User: What is the starting design, and how does it sit on its target?

The target, an Amycolatopsis anti-sigma factor antagonist: MTTDEGATRSATASVVRTEASGDSGRVLLLGEIDHGAVDQLDQAVEKLLGSGVIHLVLDFEGLNFFDSACISALIRAKTSAEEQGGTVKLANVDRYARRILDITGLLGSFTIEGEESPSARA

The starting nanobody: QVKLEESGGGLVQAGGSLRLSCAASGRTSSIALVGWFRQTPGKERELVAAIWWRSGIAHYADSVKGRFTISRDNAKSTVYLQMNSLKPEDTAVYYCAALRRGEADLYWGPGTQVTVSS

Expert: Structures here are computed, and every statement about binding comes from prediction rather than measurement. Numbering is sequential along each chain, not by an antibody scheme.

The nanobody's Leu33 (CDR1), Leu47 (framework) and Leu99 (CDR3) gather around the target's helical Ile103. CDR2 meets target Ser68 and Thr104, while CDR3 reaches target Phe65, Arg95, Tyr96 and Arg99. This design is the first template, meaning the best so far.

User: What happens with leucine in place of Ala32 and asparagine in place of Arg101?

Expert: Predicted binding is improved. In CDR1, Leu32 reaches target Ile100, whereas alanine only grazed target Tyr96. In CDR3, Asn101 keeps arginine's contact with target Phe65 and hydrogen-bonds to Tyr96, as does the binder's Gly102 backbone. Either substitution could be responsible, and both enter the template.

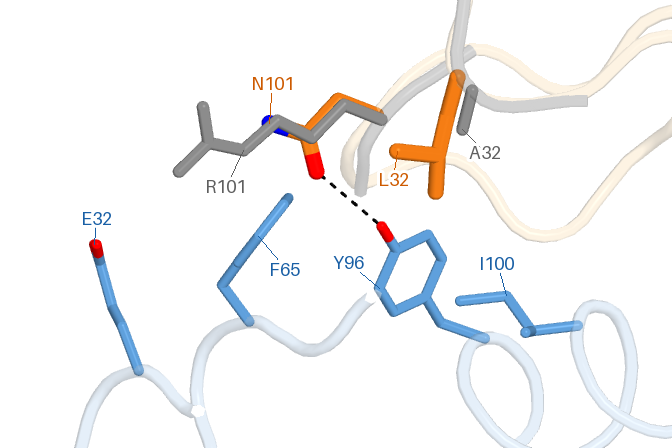
Positions 32 and 101 near target Phe65, Tyr96 and Ile100, with old side chains gray, new ones orange and target residues blue. Dashes in these pictures mark polar contacts in a single prediction; the discussion ignores those that don't recur across predictions.

User: And leucine in place of Gly35, glycine in place of Leu99 and methionine in place of Ala104?

Expert: This variant scores far below the template, with no reliable pose. Glycine removes the side chain lying against target Arg99 and Ile100. The larger residues may also crowd target Ile103 (from position 35) and Arg95 (from 104).

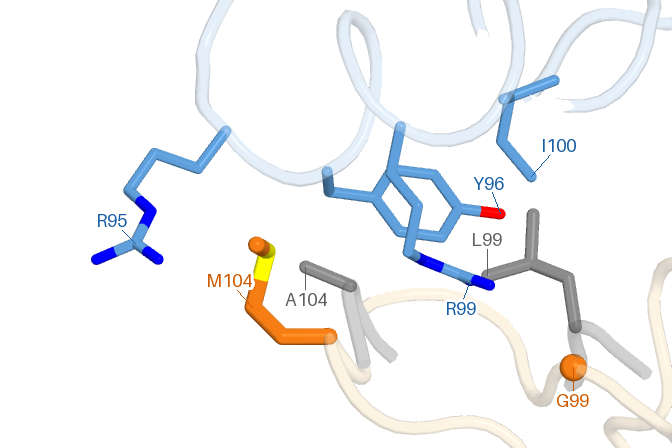
Gly99 and Met104 with target Arg95, Tyr96, Arg99 and Ile100.

User: Tyrosine in place of Leu33, with glutamine in place of Ile57?

Expert: Computed binding goes down sharply, and the docking becomes uncertain. Leu33 nestles among target Ile100, Ile103 and Thr104, where tyrosine may be too bulky. Glutamine also changes the CDR2 side chain against target Ser68, so the blame cannot be assigned.

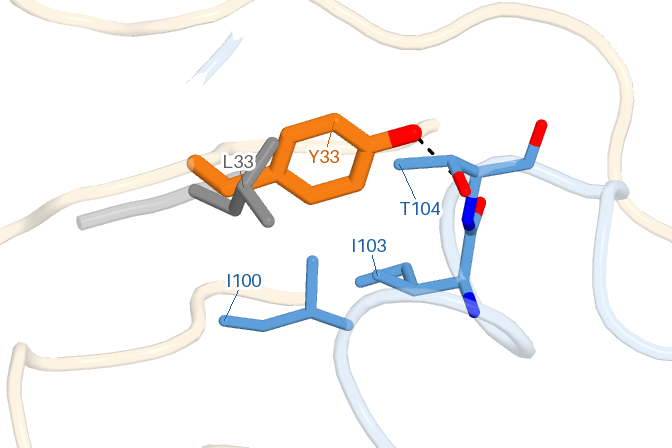
Tyrosine replacing Leu33 beside target Ile100, Ile103 and Thr104.

User: What about phenylalanine in place of Trp52 and glycine in place of Ala104?

Expert: The pair is predicted to be very damaging, leaving no dependable complex. Trp52 spans target Asp67, Ser68, Ile71, Ile100 and Thr104, probably too much for a smaller ring to cover. Glycine may loosen CDR3 where its backbone bonds to target Arg99.

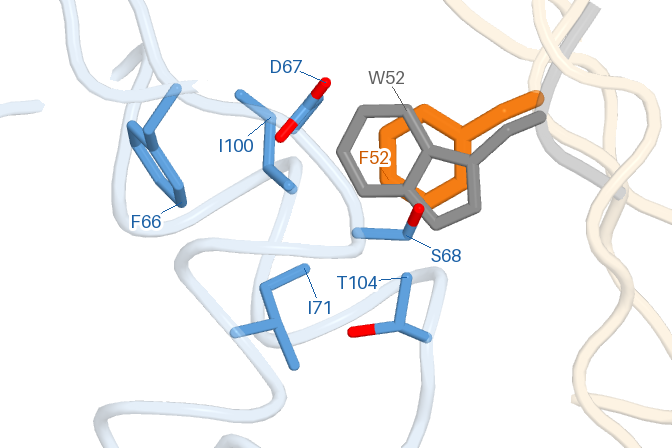
Phenylalanine replacing Trp52 near target Asp67, Ser68, Ile71 and Ile100.

User: Phenylalanine in place of Leu32, proline in place of Ala97 and isoleucine in place of Gly102?

Expert: Predicted binding is reduced. Phe32 trades target Ile100 for Phe65, Asp67 and Tyr96, while Pro97 loses a faint touch on target Ile103. The hydrogen bonds from binder positions 101 and 102 to Tyr96 disappear, which may outweigh the new packing.

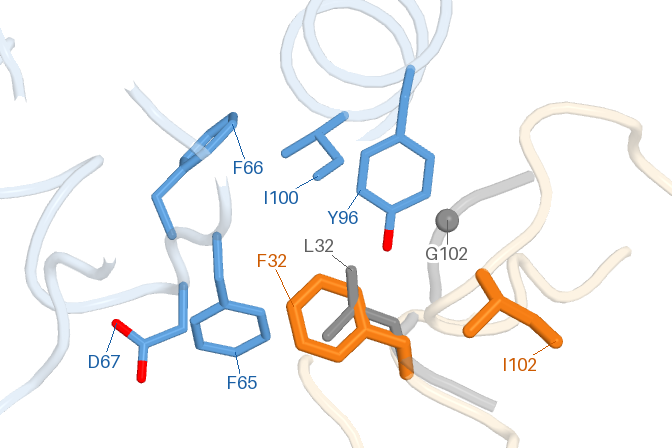
Phe32 and Ile102 with target Phe65, Asp67, Tyr96 and Ile100.

User: How about asparagine in place of Leu32, glycine in place of Ser55 and tryptophan in place of Asn101?

Expert: Together they are predicted to be harmful. Asn32 exchanges nonpolar contact with target Ile100 for a hydrogen bond to target Tyr96, and Gly55 no longer brushes target Ser68. Trp101 still meets target Phe65, but positions 101 and 102 lose their bonds to Tyr96, possibly a poor exchange.

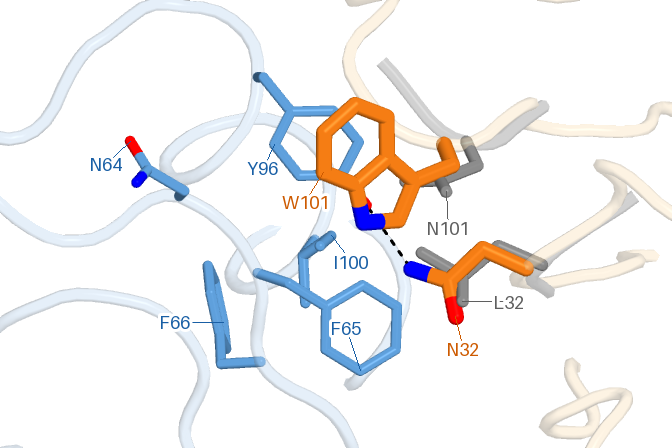
Asn32 and Trp101 near target Phe65, Tyr96 and Ile100.

User: Aspartate in place of Ser29 and proline in place of Asn101?

Expert: Computed binding goes up, and this becomes the template. The contacts do not explain it: position 29 in CDR1 has no stable target contact either way, and Pro101 only skims target Phe65 and Tyr96, giving up asparagine's hydrogen bond. Proline might stiffen CDR3 in a useful shape.

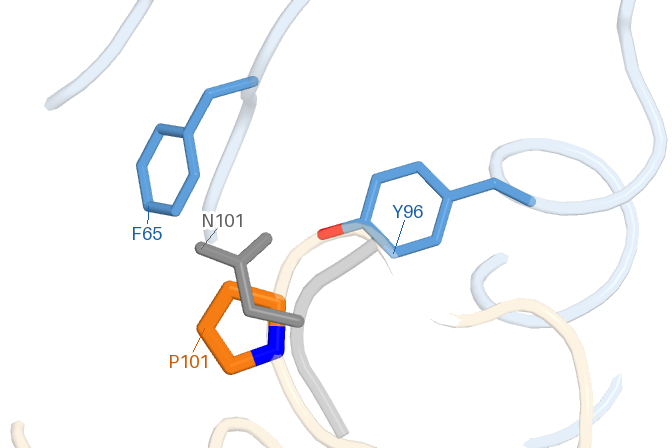
Proline replacing Asn101 beside target Phe65 and Tyr96.

User: Then tyrosine in place of Pro101 and aspartate in place of Ala104?

Expert: The variant scores below the template. Tyr101 lies more fully against target Phe65 and Tyr96, and Asp104 adds a salt bridge to target Arg95. However, the binder's Gly102 loses its backbone bond to Tyr96, suggesting a less favorable loop shape.

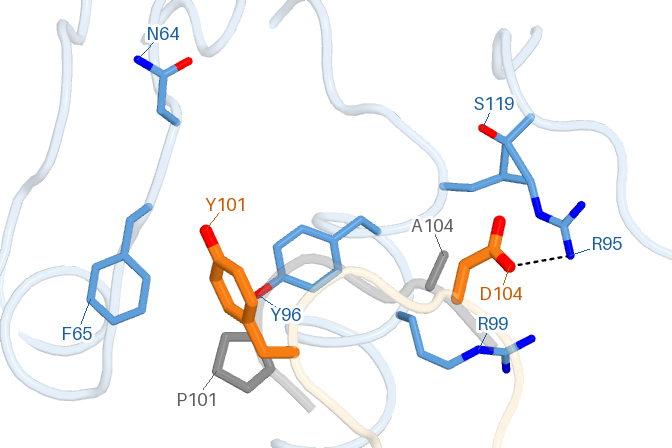
Tyr101 and Asp104 with target Phe65, Arg95, Tyr96 and Arg99.

User: Tyrosine in place of Leu99 and phenylalanine in place of Glu103?

Expert: Predicted binding is greatly reduced, and no convincing pose emerges. Tyrosine may not fit leucine's space against target Arg99 and Ile100. Phenylalanine also removes a CDR3 charge that was only lightly touching target Tyr96.

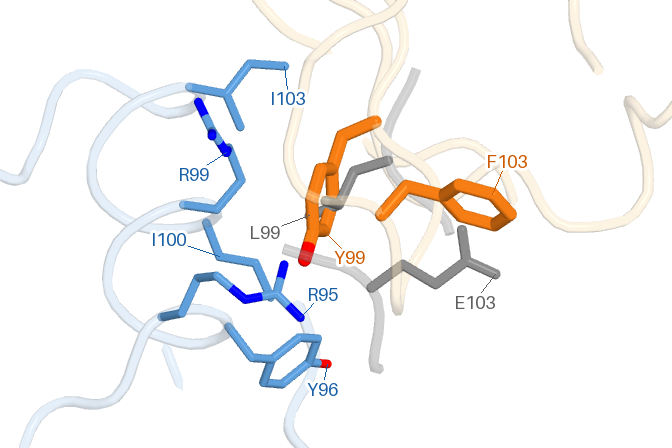
Tyr99 and Phe103 near target Tyr96, Arg99 and Ile100.

User: What of leucine in place of Pro101 and phenylalanine in place of Leu106?

Expert: Computed binding goes down steeply. Yet Leu101 rests on target Phe65, and Phe106, late in CDR3, keeps target Arg99 while adding Ile103. These contacts leave the drop unexplained, though losing proline's rigidity could contribute.

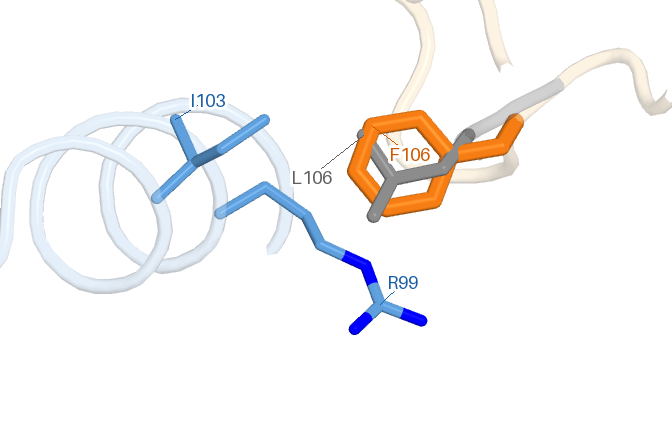
Phenylalanine replacing Leu106 beside target Arg99 and Ile103.

User: Alanine in place of Val34 and tyrosine in place of Leu106?

Expert: This is predicted to be damaging. Position 34 in CDR1 stays marginal to target Ile103, while Tyr106 retains target Arg99, adds Ile103 and hydrogen-bonds to target Asp102. The cost may lie in accommodating the ring or in weaker packing inside the nanobody.

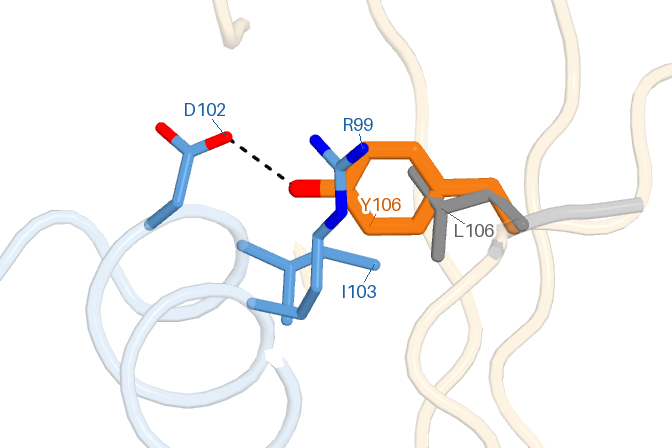
Tyrosine replacing Leu106 with target Arg99, Asp102 and Ile103.

User: Alanine in place of Gly35, methionine in place of Ile57 and tyrosine in place of Gly102?

Expert: The combination is predicted to be advantageous and becomes the template. Tyr102 keeps the backbone bond to target Tyr96, lies against target Phe65 and hydrogen-bonds to target Glu32, plausibly suiting this mixed aromatic and polar patch. Ala35 takes up contact with target Ile103 as binder Ala50 loses it. Met57, like isoleucine, meets target Ser68.

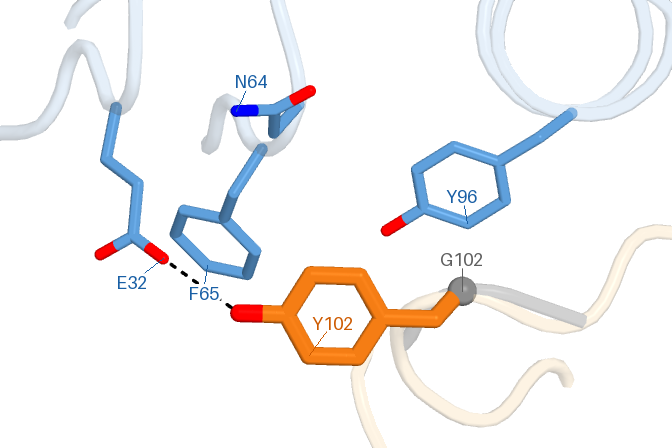
Tyrosine replacing Gly102 near target Glu32, Phe65 and Tyr96.

User: Tryptophan in place of Tyr102, with aspartate in place of Ala104?

Expert: That scores well below the template. Trp102 settles against target Asn64, losing tyrosine's links to Glu32, Phe65 and Tyr96. Asp104 again forms a salt bridge with target Arg95, evidently without compensating.

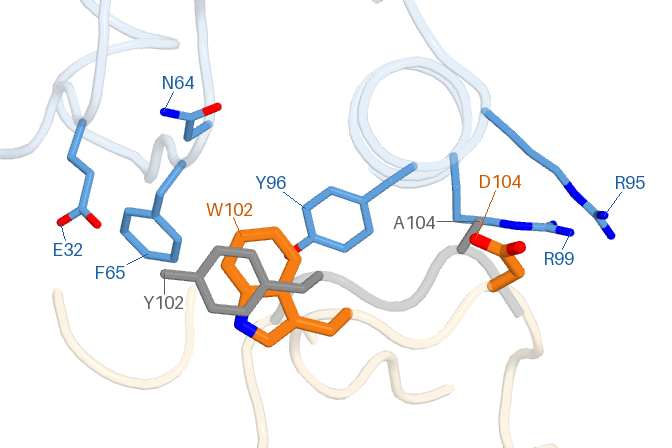
Trp102 and Asp104 with target Glu32, Asn64, Phe65 and Arg95.

User: Isoleucine in place of His59 and glutamine in place of Leu106?

Expert: They are predicted to be very harmful, and the binder's placement becomes unclear. His59 in CDR2 sits against target Thr104, and Leu106 against target Arg99. Branched isoleucine may fit the first site poorly, or polar glutamine the second.

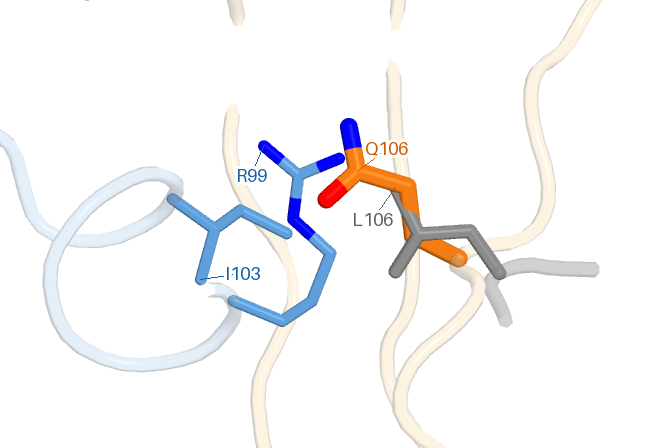
Glutamine replacing Leu106 near target Arg99 and Ile103.

User: Glycine in place of Ala35 and aspartate in place of Glu103?

Expert: Predicted binding is essentially unchanged, so the template stays. Gly35 largely lets go of target Ile103, but binder Ala50 regains it. Asp103, like glutamate, only grazes target Tyr96. This suggests Ala35 mattered little in the earlier gain.

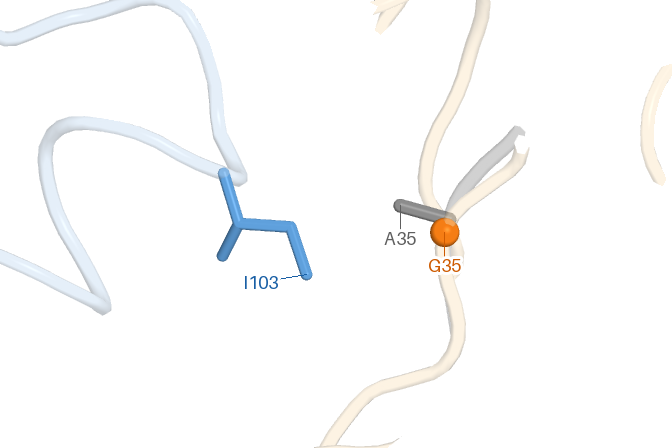
Glycine replacing Ala35 beside target Ile103.

User: Arginine in place of Leu32, proline in place of Asp105 and phenylalanine in place of Leu106?

Expert: Computed binding goes down heavily, without a trustworthy pose. Arginine brings charge to where Leu32 now meets target Phe65, proline removes CDR3's salt bridge to target Arg95, and phenylalanine adds bulk beside target Arg99. Any of these could matter.

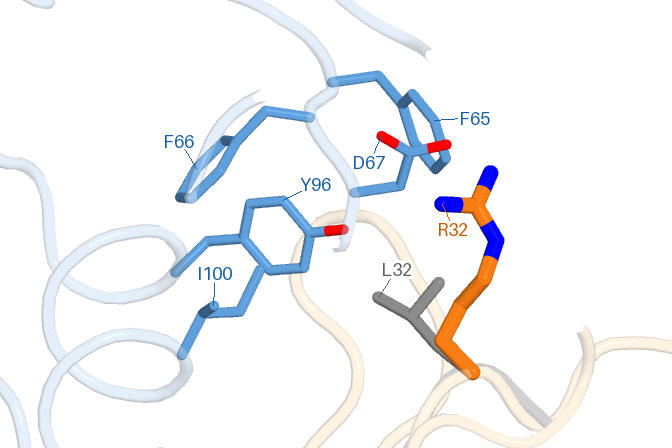
Arginine replacing Leu32, laid onto the earlier design's pose, near target Phe65, Tyr96 and Ile100.

User: Tyrosine in place of His59 and isoleucine in place of Tyr102?

Expert: Predicted binding is strongly reduced. Tyr59 preserves contact with target Thr104. Ile102 keeps the backbone bond to target Tyr96 but loses Glu32 and Phe65, and binder Ala35 slips off target Ile103. Losing Tyr102's ring and hydroxyl seems the likelier cause, though it is not isolated.

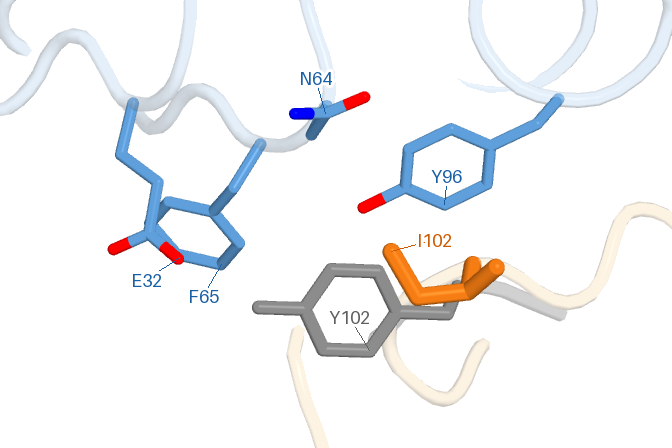
Isoleucine replacing Tyr102 near target Glu32, Phe65 and Tyr96.

User: Which design is best overall?

Expert: The template carrying Asp29, Leu32, Ala35, Met57, Pro101 and Tyr102. It scores far above the start, with a confidently modelled interface.

Its sequence: QVKLEESGGGLVQAGGSLRLSCAASGRTDSILLVAWFRQTPGKERELVAAIWWRSGMAHYADSVKGRFTISRDNAKSTVYLQMNSLKPEDTAVYYCAALRPYEADLYWGPGTQVTVSS

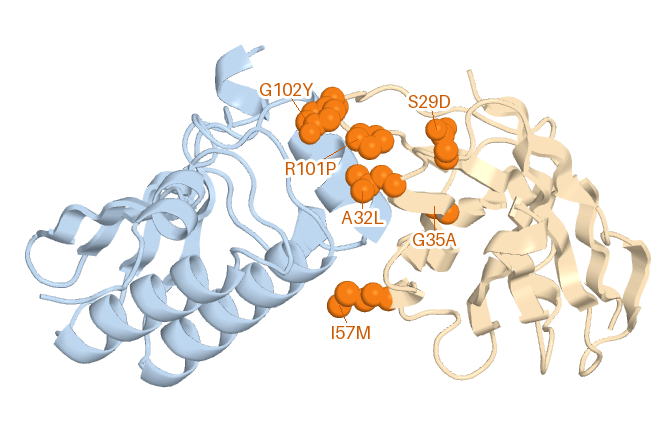
The final complex, target pale blue and binder pale orange, with side chains that differ from the start as orange spheres.

User: What does this target want from a binder?

Expert: The predictions favor nonpolar cover for target Ile100, Ile103 and Thr104, supplied by the binder's Leu33, Phe37, Leu47, Leu99 and broad Trp52, with His59 alongside and a small residue at 35. Around target Phe65, they favor Leu32, Pro101 and a tyrosine at 102 whose hydroxyl can reach target Glu32. Along the target's Arg95 to Arg99 stretch, they favor CDR3 backbone hydrogen bonds, a small Ala104, an acidic Asp105 and Leu106.

They weigh against aromatic rings at binder positions 33, 99 and 106, shrinking Trp52, replacing Tyr102 and aspartate at 104. Because substitutions always came in groups, these preferences are inferences. Added contacts often accompany lower predicted binding, so fit appears to matter more than extra bulk.